The target was the molybdopterin synthase sulfur carrier subunit from Acetobacter.

Target sequence: MSADVTVLYFAALRERMGRSRDILTLSENTRTVGALLMERRKVDPTLDAALSGPGTLRVAVNRQLSDLSAPVQAGDEVAVFPPMTGG

Starting nanobody, numbered sequentially along its chain: EVQLVESGGGLVQPGGSLRLSCAASGFSLSDNIVIGWVRRAPGKGEELVAYIFTGSGSTDYADSVKGRFTISADISKNTAYLQMNSLRVEDTAVYYCAKGPDADDDVEEHWGQGTLVTVSS

Folding the sequences together gives this model.
């Protein structure tokens, strides 16, 4: 049975997405924030475009700043921030 | 209703300092929410320059401002701050305070009306 994670988009990322959140389904192969987002990017060109480009993505899991290697589990809140590393 | 009111902008010479304030109402900073400072310069898109999770105190900064800007929050005053030091002409922008979405409460972003910062040689 799949479990869900709420993904929230902030600032310029929300504007690029045209929406403030998504509900993404966990699978056996999506145990980290990075893996979860990578799987969704394969089928969501808006997300893929929004997360492309220079800079490192920053994420927060349950309001704790982390990175794409952070584990995720059912019911987690994942905030995704626009890249903040300038060129 | 959620409101954010920015203040502290103005005209400053390069190398100068300003402290921006973001007074929040309709919600409490004690709830560990994200407050960010976003700037928009003429002819440019928006840039998230700093944010803070108000309960834990976790912060992050854009590389363009790291080491020069400091974001903070005073929960007793329900106010967030952006201390801007060593200002440069390229920091000229309208600065907005924004409350980010969360899964438990308001999933929409809320923005203030902005405060203008002009760094003039």
């Amino acid at each position: 049975m799949s479990a869900d994670v709420t993904v929230l988009y902030f600032a310029a990322l929300r504007e690029r997405m045209g929406r403030s959140r998504d509900i993404l389904t966990l699978s056996e192969n999506t145990r980290t924030v990075g893996a979860l987002l990578m799987e969704r990017r394969k089928v969501d060109p808006t997300l893929d475009a929004a997360l492309s480009g220079p800079g490192t993505l920053r994420v927060a899991v349950n309001r704790q700043l982390s990175d794409l290697s952070a584990p995720v589990q059912a019911g987690d809140e994942v905030a995704v921030f626009p890249p903040m590393t300038g060129g | 209703e959620v409101q954010l009111v920015e203040s502290g902008g103005g005209l400053v010479q390069p190398g100068g300092s300003l402290r921006l304030s973001c007074a929040a109402s309709g919600f409490s900073l004690s709830d560990n929410i994200v407050i960010g400072w976003v700037r928009r310069a003429p002819g440019k898109g928006e840039e998230l320059v700093a944010y803070i999770f108000t309960g834990s105190g976790s912060t992050d900064y854009a590389d363009s401002v790291k080491g020069r800007f400091t974001i903070s929050a005073d929960i007793s005053k329900n106010t967030a701050y952006l201390q801007m030091n060593s200002l440069r002409v390229e920091d000229t922008a309208v600065y907005y305070c924004a409350k980010g979405p969360d899964a438990d409460d308001d999933v929409e972003e809320h923005w203030g009306q902005g405060t203008l910062v002009t760094v003039s040689s």

Every structure and binding effect described here was predicted by computation, not measured.

## Trial 1: N32Y/P101E

N32Y/P101E left the binder's predicted hold on the target far looser than at the start. In CDR1, Asn32 had made a backbone hydrogen bond to target Arg63, while Pro101 in CDR3 had rested against target Leu8. The variant could not be placed reliably, and neither mutation could be blamed alone.

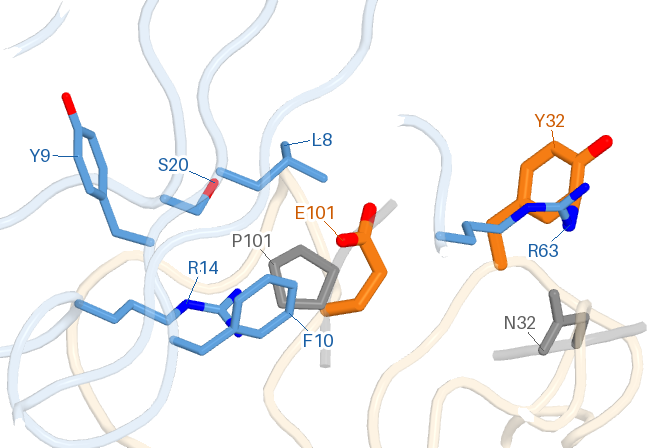
N32Y/P101E near target Leu8 and Arg63, with old side chains gray, new ones orange and target residues blue. Throughout, dashed lines are the polar contacts of just the one model drawn; the text goes by what most predictions agree on, which may be fewer bonds.

## Trial 2: K99A/G100L

K99A/G100L roughly tied with the starting design in computed binding. In CDR3, position 99 still only grazed target Phe10, but Leu100 packed against that ring, as did binder Ala98. The loss of binder Asp104's salt bridge to target Arg63 may have offset the added packing.

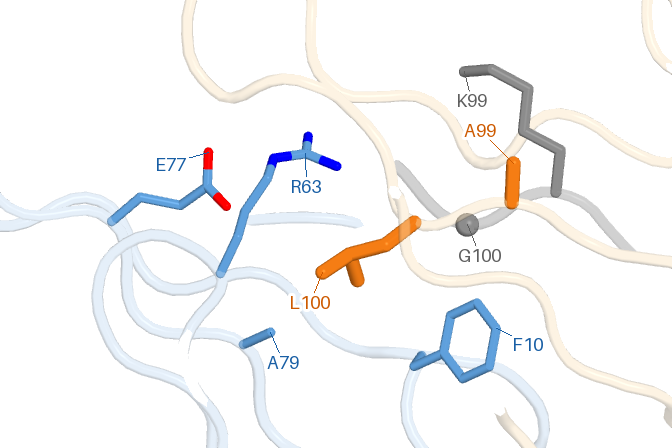
K99A/G100L beside target Phe10, Arg63 and Glu77.

## Trial 3: V34L/F53W

Predicted binding after V34L/F53W was about the same. Leu34 in CDR1 kept valine's contacts with target Phe10 and Phe81, and binder Ala98 also reached Phe10. In CDR2, Trp53 retained target Ala60, Arg63 and Phe81 but lost Leu65.

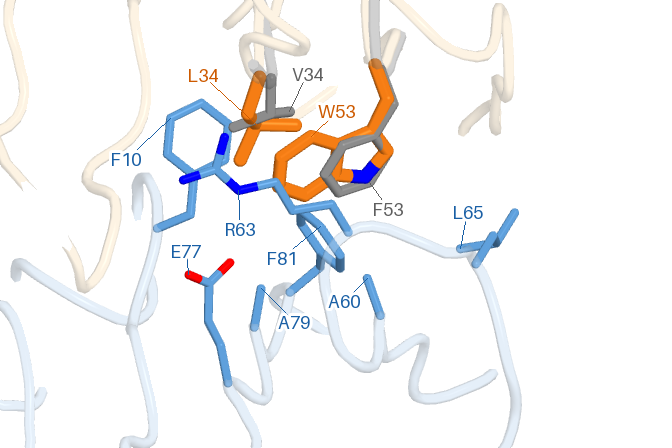
V34L/F53W among target Phe10, Ala60, Arg63, Leu65 and Phe81.

## Trial 4: N32Y/E109V

When N32Y/E109V was introduced, modelled binding declined sharply. Glu109 in CDR3 had packed against target Phe10 and Arg14, formed a salt bridge with that arginine and hydrogen-bonded to the backbone of target Ala11. Valine can supply neither polar interaction, a plausible cost, but Asn32 changed too and no dependable structure emerged.

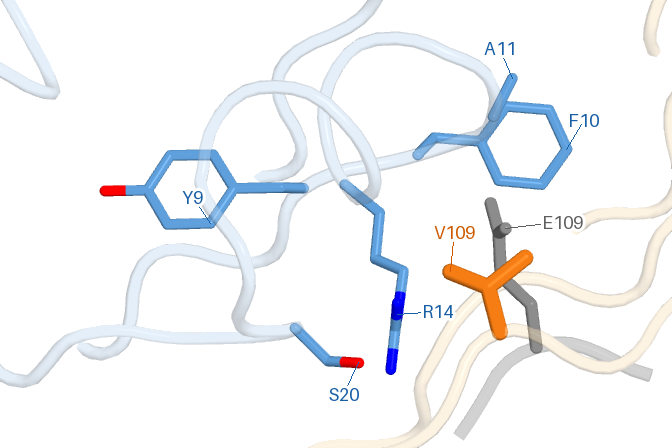
E109V near target Phe10, Ala11 and Arg14.

## Trial 5: Y51R/F53W

Y51R/F53W greatly loosened the expected grip. Both CDR2 rings had lain against target Leu65 and Phe81, with Tyr51 also reaching Met84. The new arrangement was uncertain, but since F53W had been tolerated alongside V34L, placing arginine's charge on this nonpolar patch was the likelier problem.

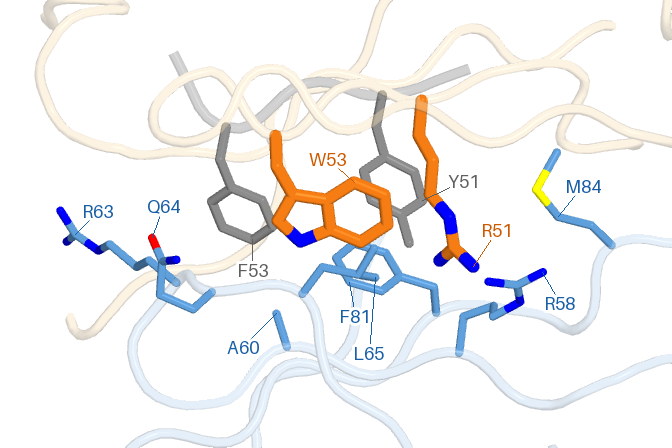
Y51R/F53W with target Leu65, Phe81 and Met84.

## Trial 6: G100I

Between G100I and the starting design, the predicted advantage went to the starting design. Binder Gly100 had only brushed target Phe10, and isoleucine yielded no trustworthy pose. Leucine had been accommodated alongside K99A, so branching close to the backbone may have mattered more than size.

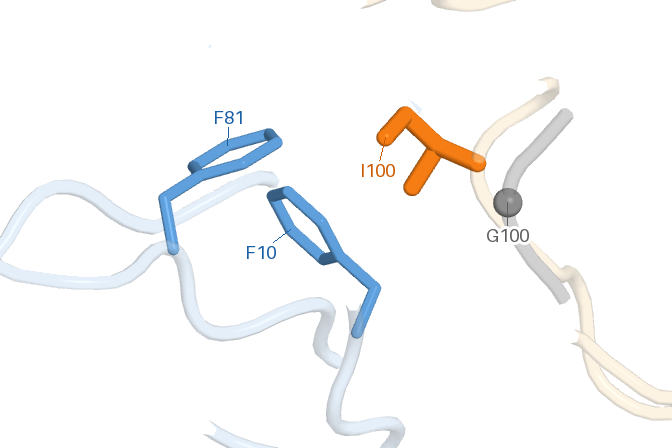
G100I near target Phe10 and Phe81.

## Trial 7: A50V/F53L

Computed binding after A50V/F53L was much weaker. Framework Ala50 had scarcely met target Met84, whereas binder Phe53 had covered target Ala60, Arg63, Leu65 and Phe81. Lost aromatic surface or crowding within the framework could have been responsible, but no reliable complex distinguished them.

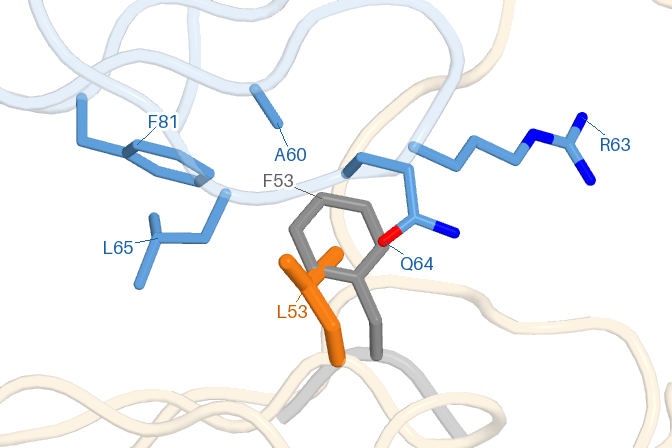
F53L among target Ala60, Arg63, Leu65 and Phe81.

## Trial 8: N32Y/A103D

With N32Y/A103D, predicted binding declined. Ala103 in CDR3 had sat against target Thr6 and Glu77, with a backbone hydrogen bond to the latter. Aspartate might have repelled that glutamate, although the pose was unresolved and N32Y could also have been the cause.

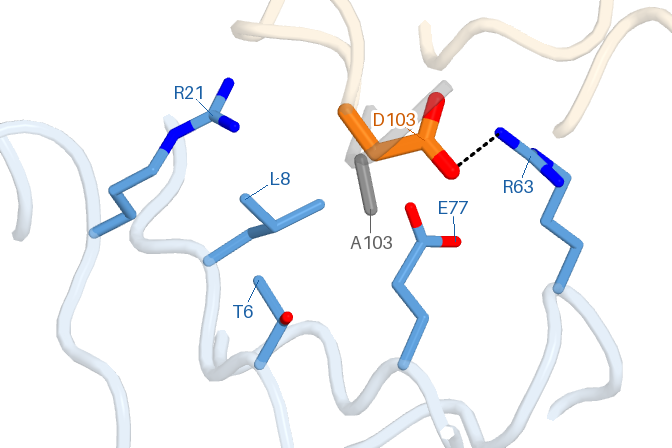
A103D beside target Thr6 and Glu77.

## Trial 9: N32Q/F53W

N32Q/F53W left the modelled hold looser. Both original binder residues had contacted target Arg63, and the variant had no well-defined placement. Given the earlier tolerance of Trp53, the result suggested that even a longer amide suited position 32 poorly.

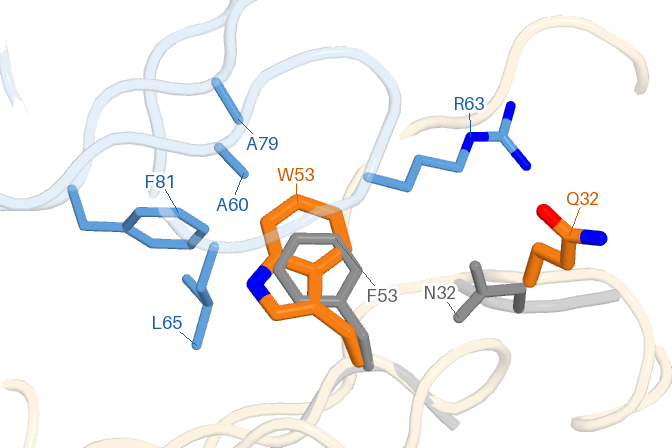
N32Q/F53W laid onto the earlier design's pose, near target Ala60, Arg63 and Phe81.

## Trial 10: N32P

N32P lost to the starting design by a wide margin in predicted binding. Proline restricts the backbone and lacks an amide hydrogen, so it may have disturbed the CDR1 shape that supported the bond to target Arg63. No dependable structure confirmed this.

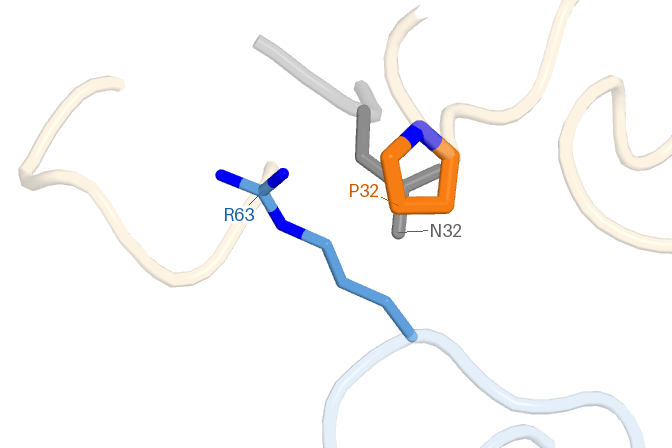
N32P beside target Arg63.

## Trial 11: F53I/S56G

Expected binding after F53I/S56G was weaker. Binder Ile53 kept only target Leu65, giving up Ala60, Arg63 and Phe81, while Gly56 in CDR2 lost serine's faint touch on that arginine. Isoleucine apparently could not span the surface the ring had covered, though its effect was not isolated.

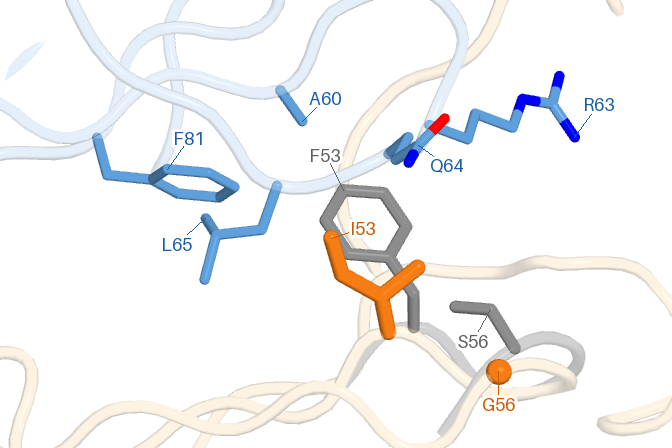
F53I/S56G with target Ala60, Arg63, Leu65 and Phe81.

## Trial 12: T59V

When T59V was introduced, computed binding held roughly steady. Thr59 in CDR2 had skimmed target Leu65, and valine made no persistent contact, suggesting that the hydroxyl contributed little. The mutation was not kept.

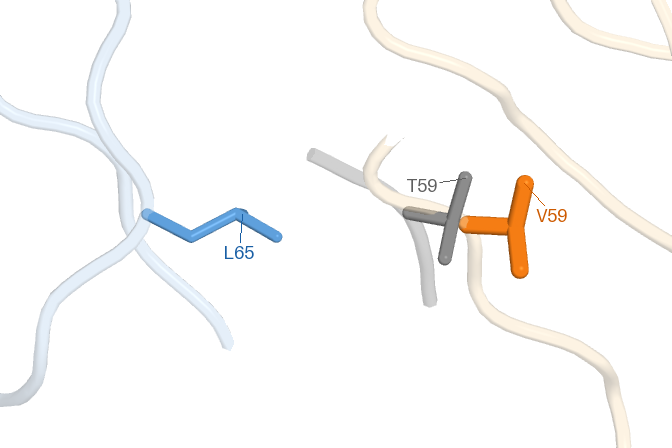
T59V near target Leu65.

## Trial 13: V34Y/P101Y

V34Y/P101Y left the predicted grip far looser. Binder Val34 had fitted against target Phe10 and Phe81, and binder Pro101 against target Leu8. Either tyrosine might have been too bulky, but the variant's position was too uncertain to tell.

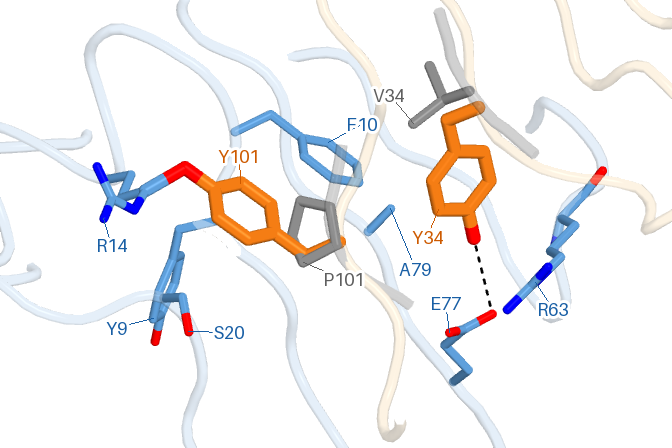
V34Y/P101Y near target Tyr9, Phe10 and Arg63.

## Trial 14: V34L/V107Q

Against the starting design, V34L/V107Q had the advantage in modelled binding and became the best design so far. As in trial 3, binder Leu34 lay against target Phe10 and Phe81, and binder Ala98 gained contact with Phe10. In CDR3, Gln107 lost valine's backbone hydrogen bond to target Ser20 and only grazed Arg21, where valine had packed. The contacts did not clearly explain the gain, and neither mutation could take sole credit.

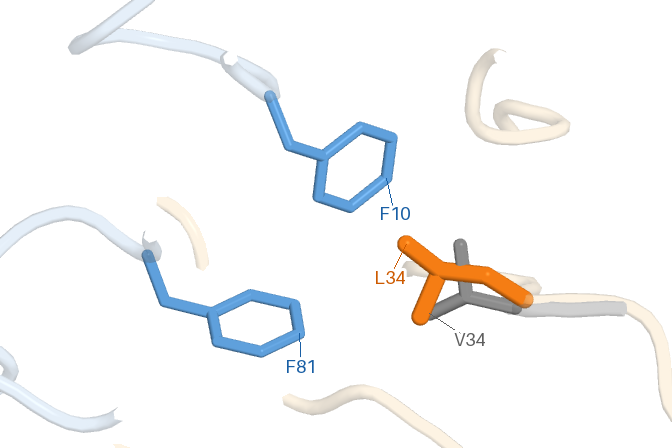
V34L against target Phe10 and Phe81.

## Trial 15: P101Q/D102S

Predicted binding after P101Q/D102S was stronger, and both mutations were carried forward. Binder Gln101 exchanged proline's packing against target Leu8 for hydrogen bonds to Ser20 and Arg21. Binder Ser102 kept the backbone bond that aspartate had by then formed with target Arg21, and added a hydrogen bond to target Arg63. Binder Ala103 and Asp105 also gained backbone bonds to Arg21, so the pair probably helped by extending CDR3's polar network.

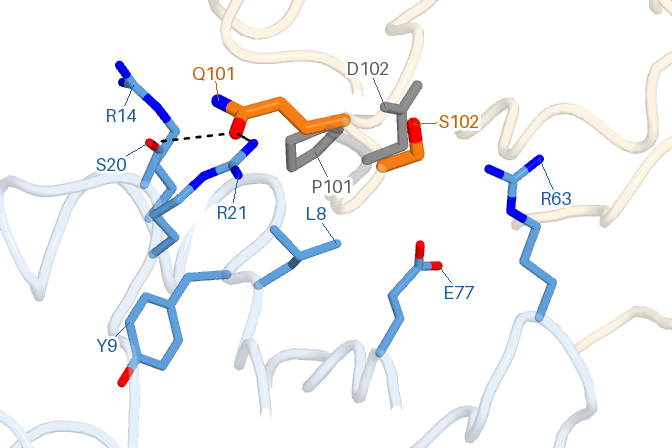
P101Q/D102S with target Leu8, Ser20, Arg21 and Arg63.

## Trial 16: N32T

When N32T was introduced into the best design so far, computed binding declined. Binder Asn32 had only lightly touched target Arg63 in this background, whereas threonine packed against it and made a backbone hydrogen bond. Binder Glu47 lost its contact with target Gly87, but these changes did not readily explain the decline.

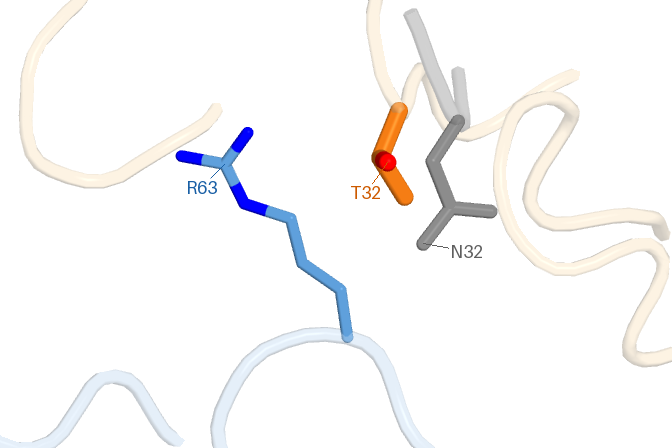
N32T next to target Arg63.

## Trial 17: Y51W

Y51W tightened the predicted hold and was kept. Like tyrosine, binder Trp51 lay against target Leu65, Phe81 and Met84, and its larger ring plausibly covered this nonpolar patch more fully. Nearby, binder Ser58 reached target Gln64, while target Arg58 gained a backbone hydrogen bond with binder Tyr61 and a salt bridge with binder Asp63. These gains apparently outweighed the losses, which included binder Phe53's contact with target Phe81.

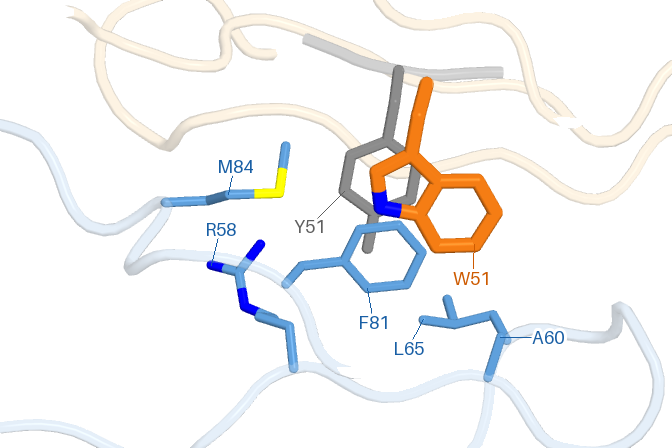
Y51W among target Arg58, Leu65, Phe81 and Met84.

## Trial 18: A50Y/S56L

A50Y/S56L fell far behind the best design so far in modelled binding. Binder Tyr50 found no stable target contact, and Leu56 traded serine's hydrogen bond to the backbone of target Arg63 for packing against Gln64. Binder Ser58, Asp60 and Tyr61 each lost an interaction, suggesting that the added bulk shifted CDR2, although binder Phe53 regained target Phe81.

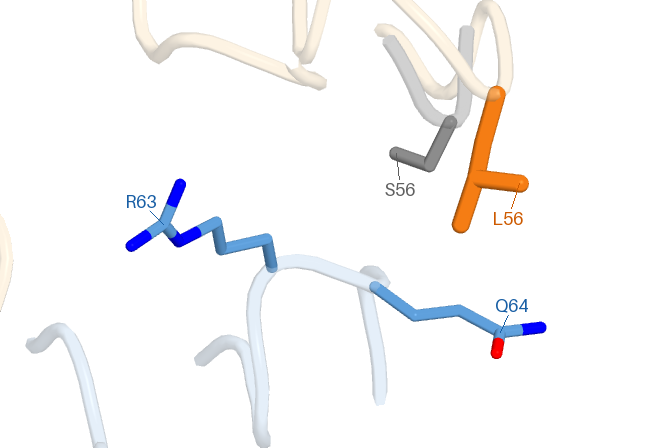
S56L beside target Arg63 and Gln64.

## Trial 19: D105S/E109W

Expected binding after D105S/E109W was much weaker, with no reliable pose. Binder Asp105 had made a backbone bond to target Arg21, which serine could in principle retain. Tryptophan could not reproduce binder Glu109's salt bridge to target Arg14, making it the likelier, though unproven, cause.

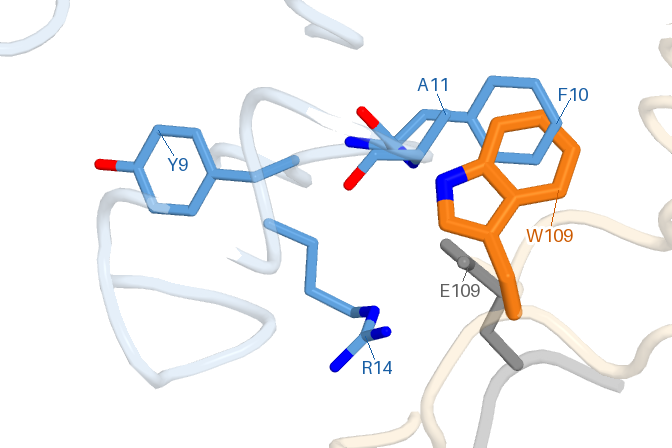
E109W laid onto the earlier design's pose, near target Phe10, Ala11 and Arg14.

## The resulting design

The best design overall carried V34L/Y51W/P101Q/D102S/V107Q. It was predicted to bind far better than the starting nanobody, through a confidently modelled interface.

Final sequence: EVQLVESGGGLVQPGGSLRLSCAASGFSLSDNILIGWVRRAPGKGEELVAWIFTGSGSTDYADSVKGRFTISADISKNTAYLQMNSLRVEDTAVYYCAKGQSADDDQEEHWGQGTLVTVSS

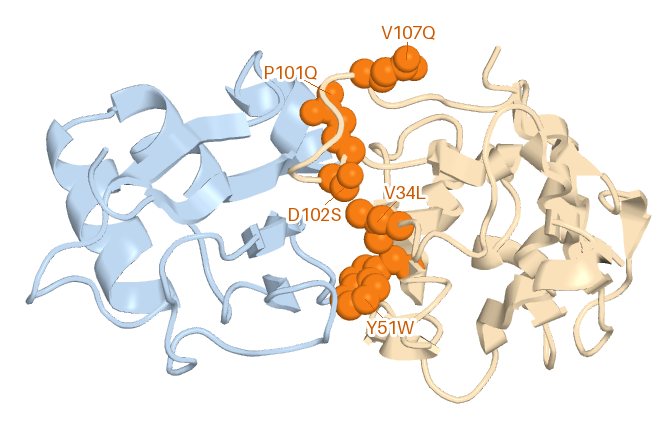
The final complex, with the target pale blue, the binder pale orange and side chains differing from the start as orange spheres.

The predictions favored a nonpolar center over target Phe10, Leu65, Phe81 and Met84. On the binder, this meant aliphatic residues at 34 and 48, tryptophan at 51 and an adjoining aromatic ring at 53. Y51W was the only improvement traced to a single mutation.

Around that center, they favored polar partners for the target's arginines: binder Asp60 and Asp63 for Arg58, Ser56 and Asp104 for Arg63, Glu109 for Arg14, and Gln101 with the neighboring CDR3 backbone for Arg21.

They argued against replacing binder Asn32, since every variant that did so fared worse, and against isoleucine at 100. Less certainly, because the mutations came in pairs, they disfavored arginine at 51, aliphatic residues at 53, larger residues at 50, tyrosine at 34, glutamate or tyrosine at 101, and the loss of Ser56 or Glu109.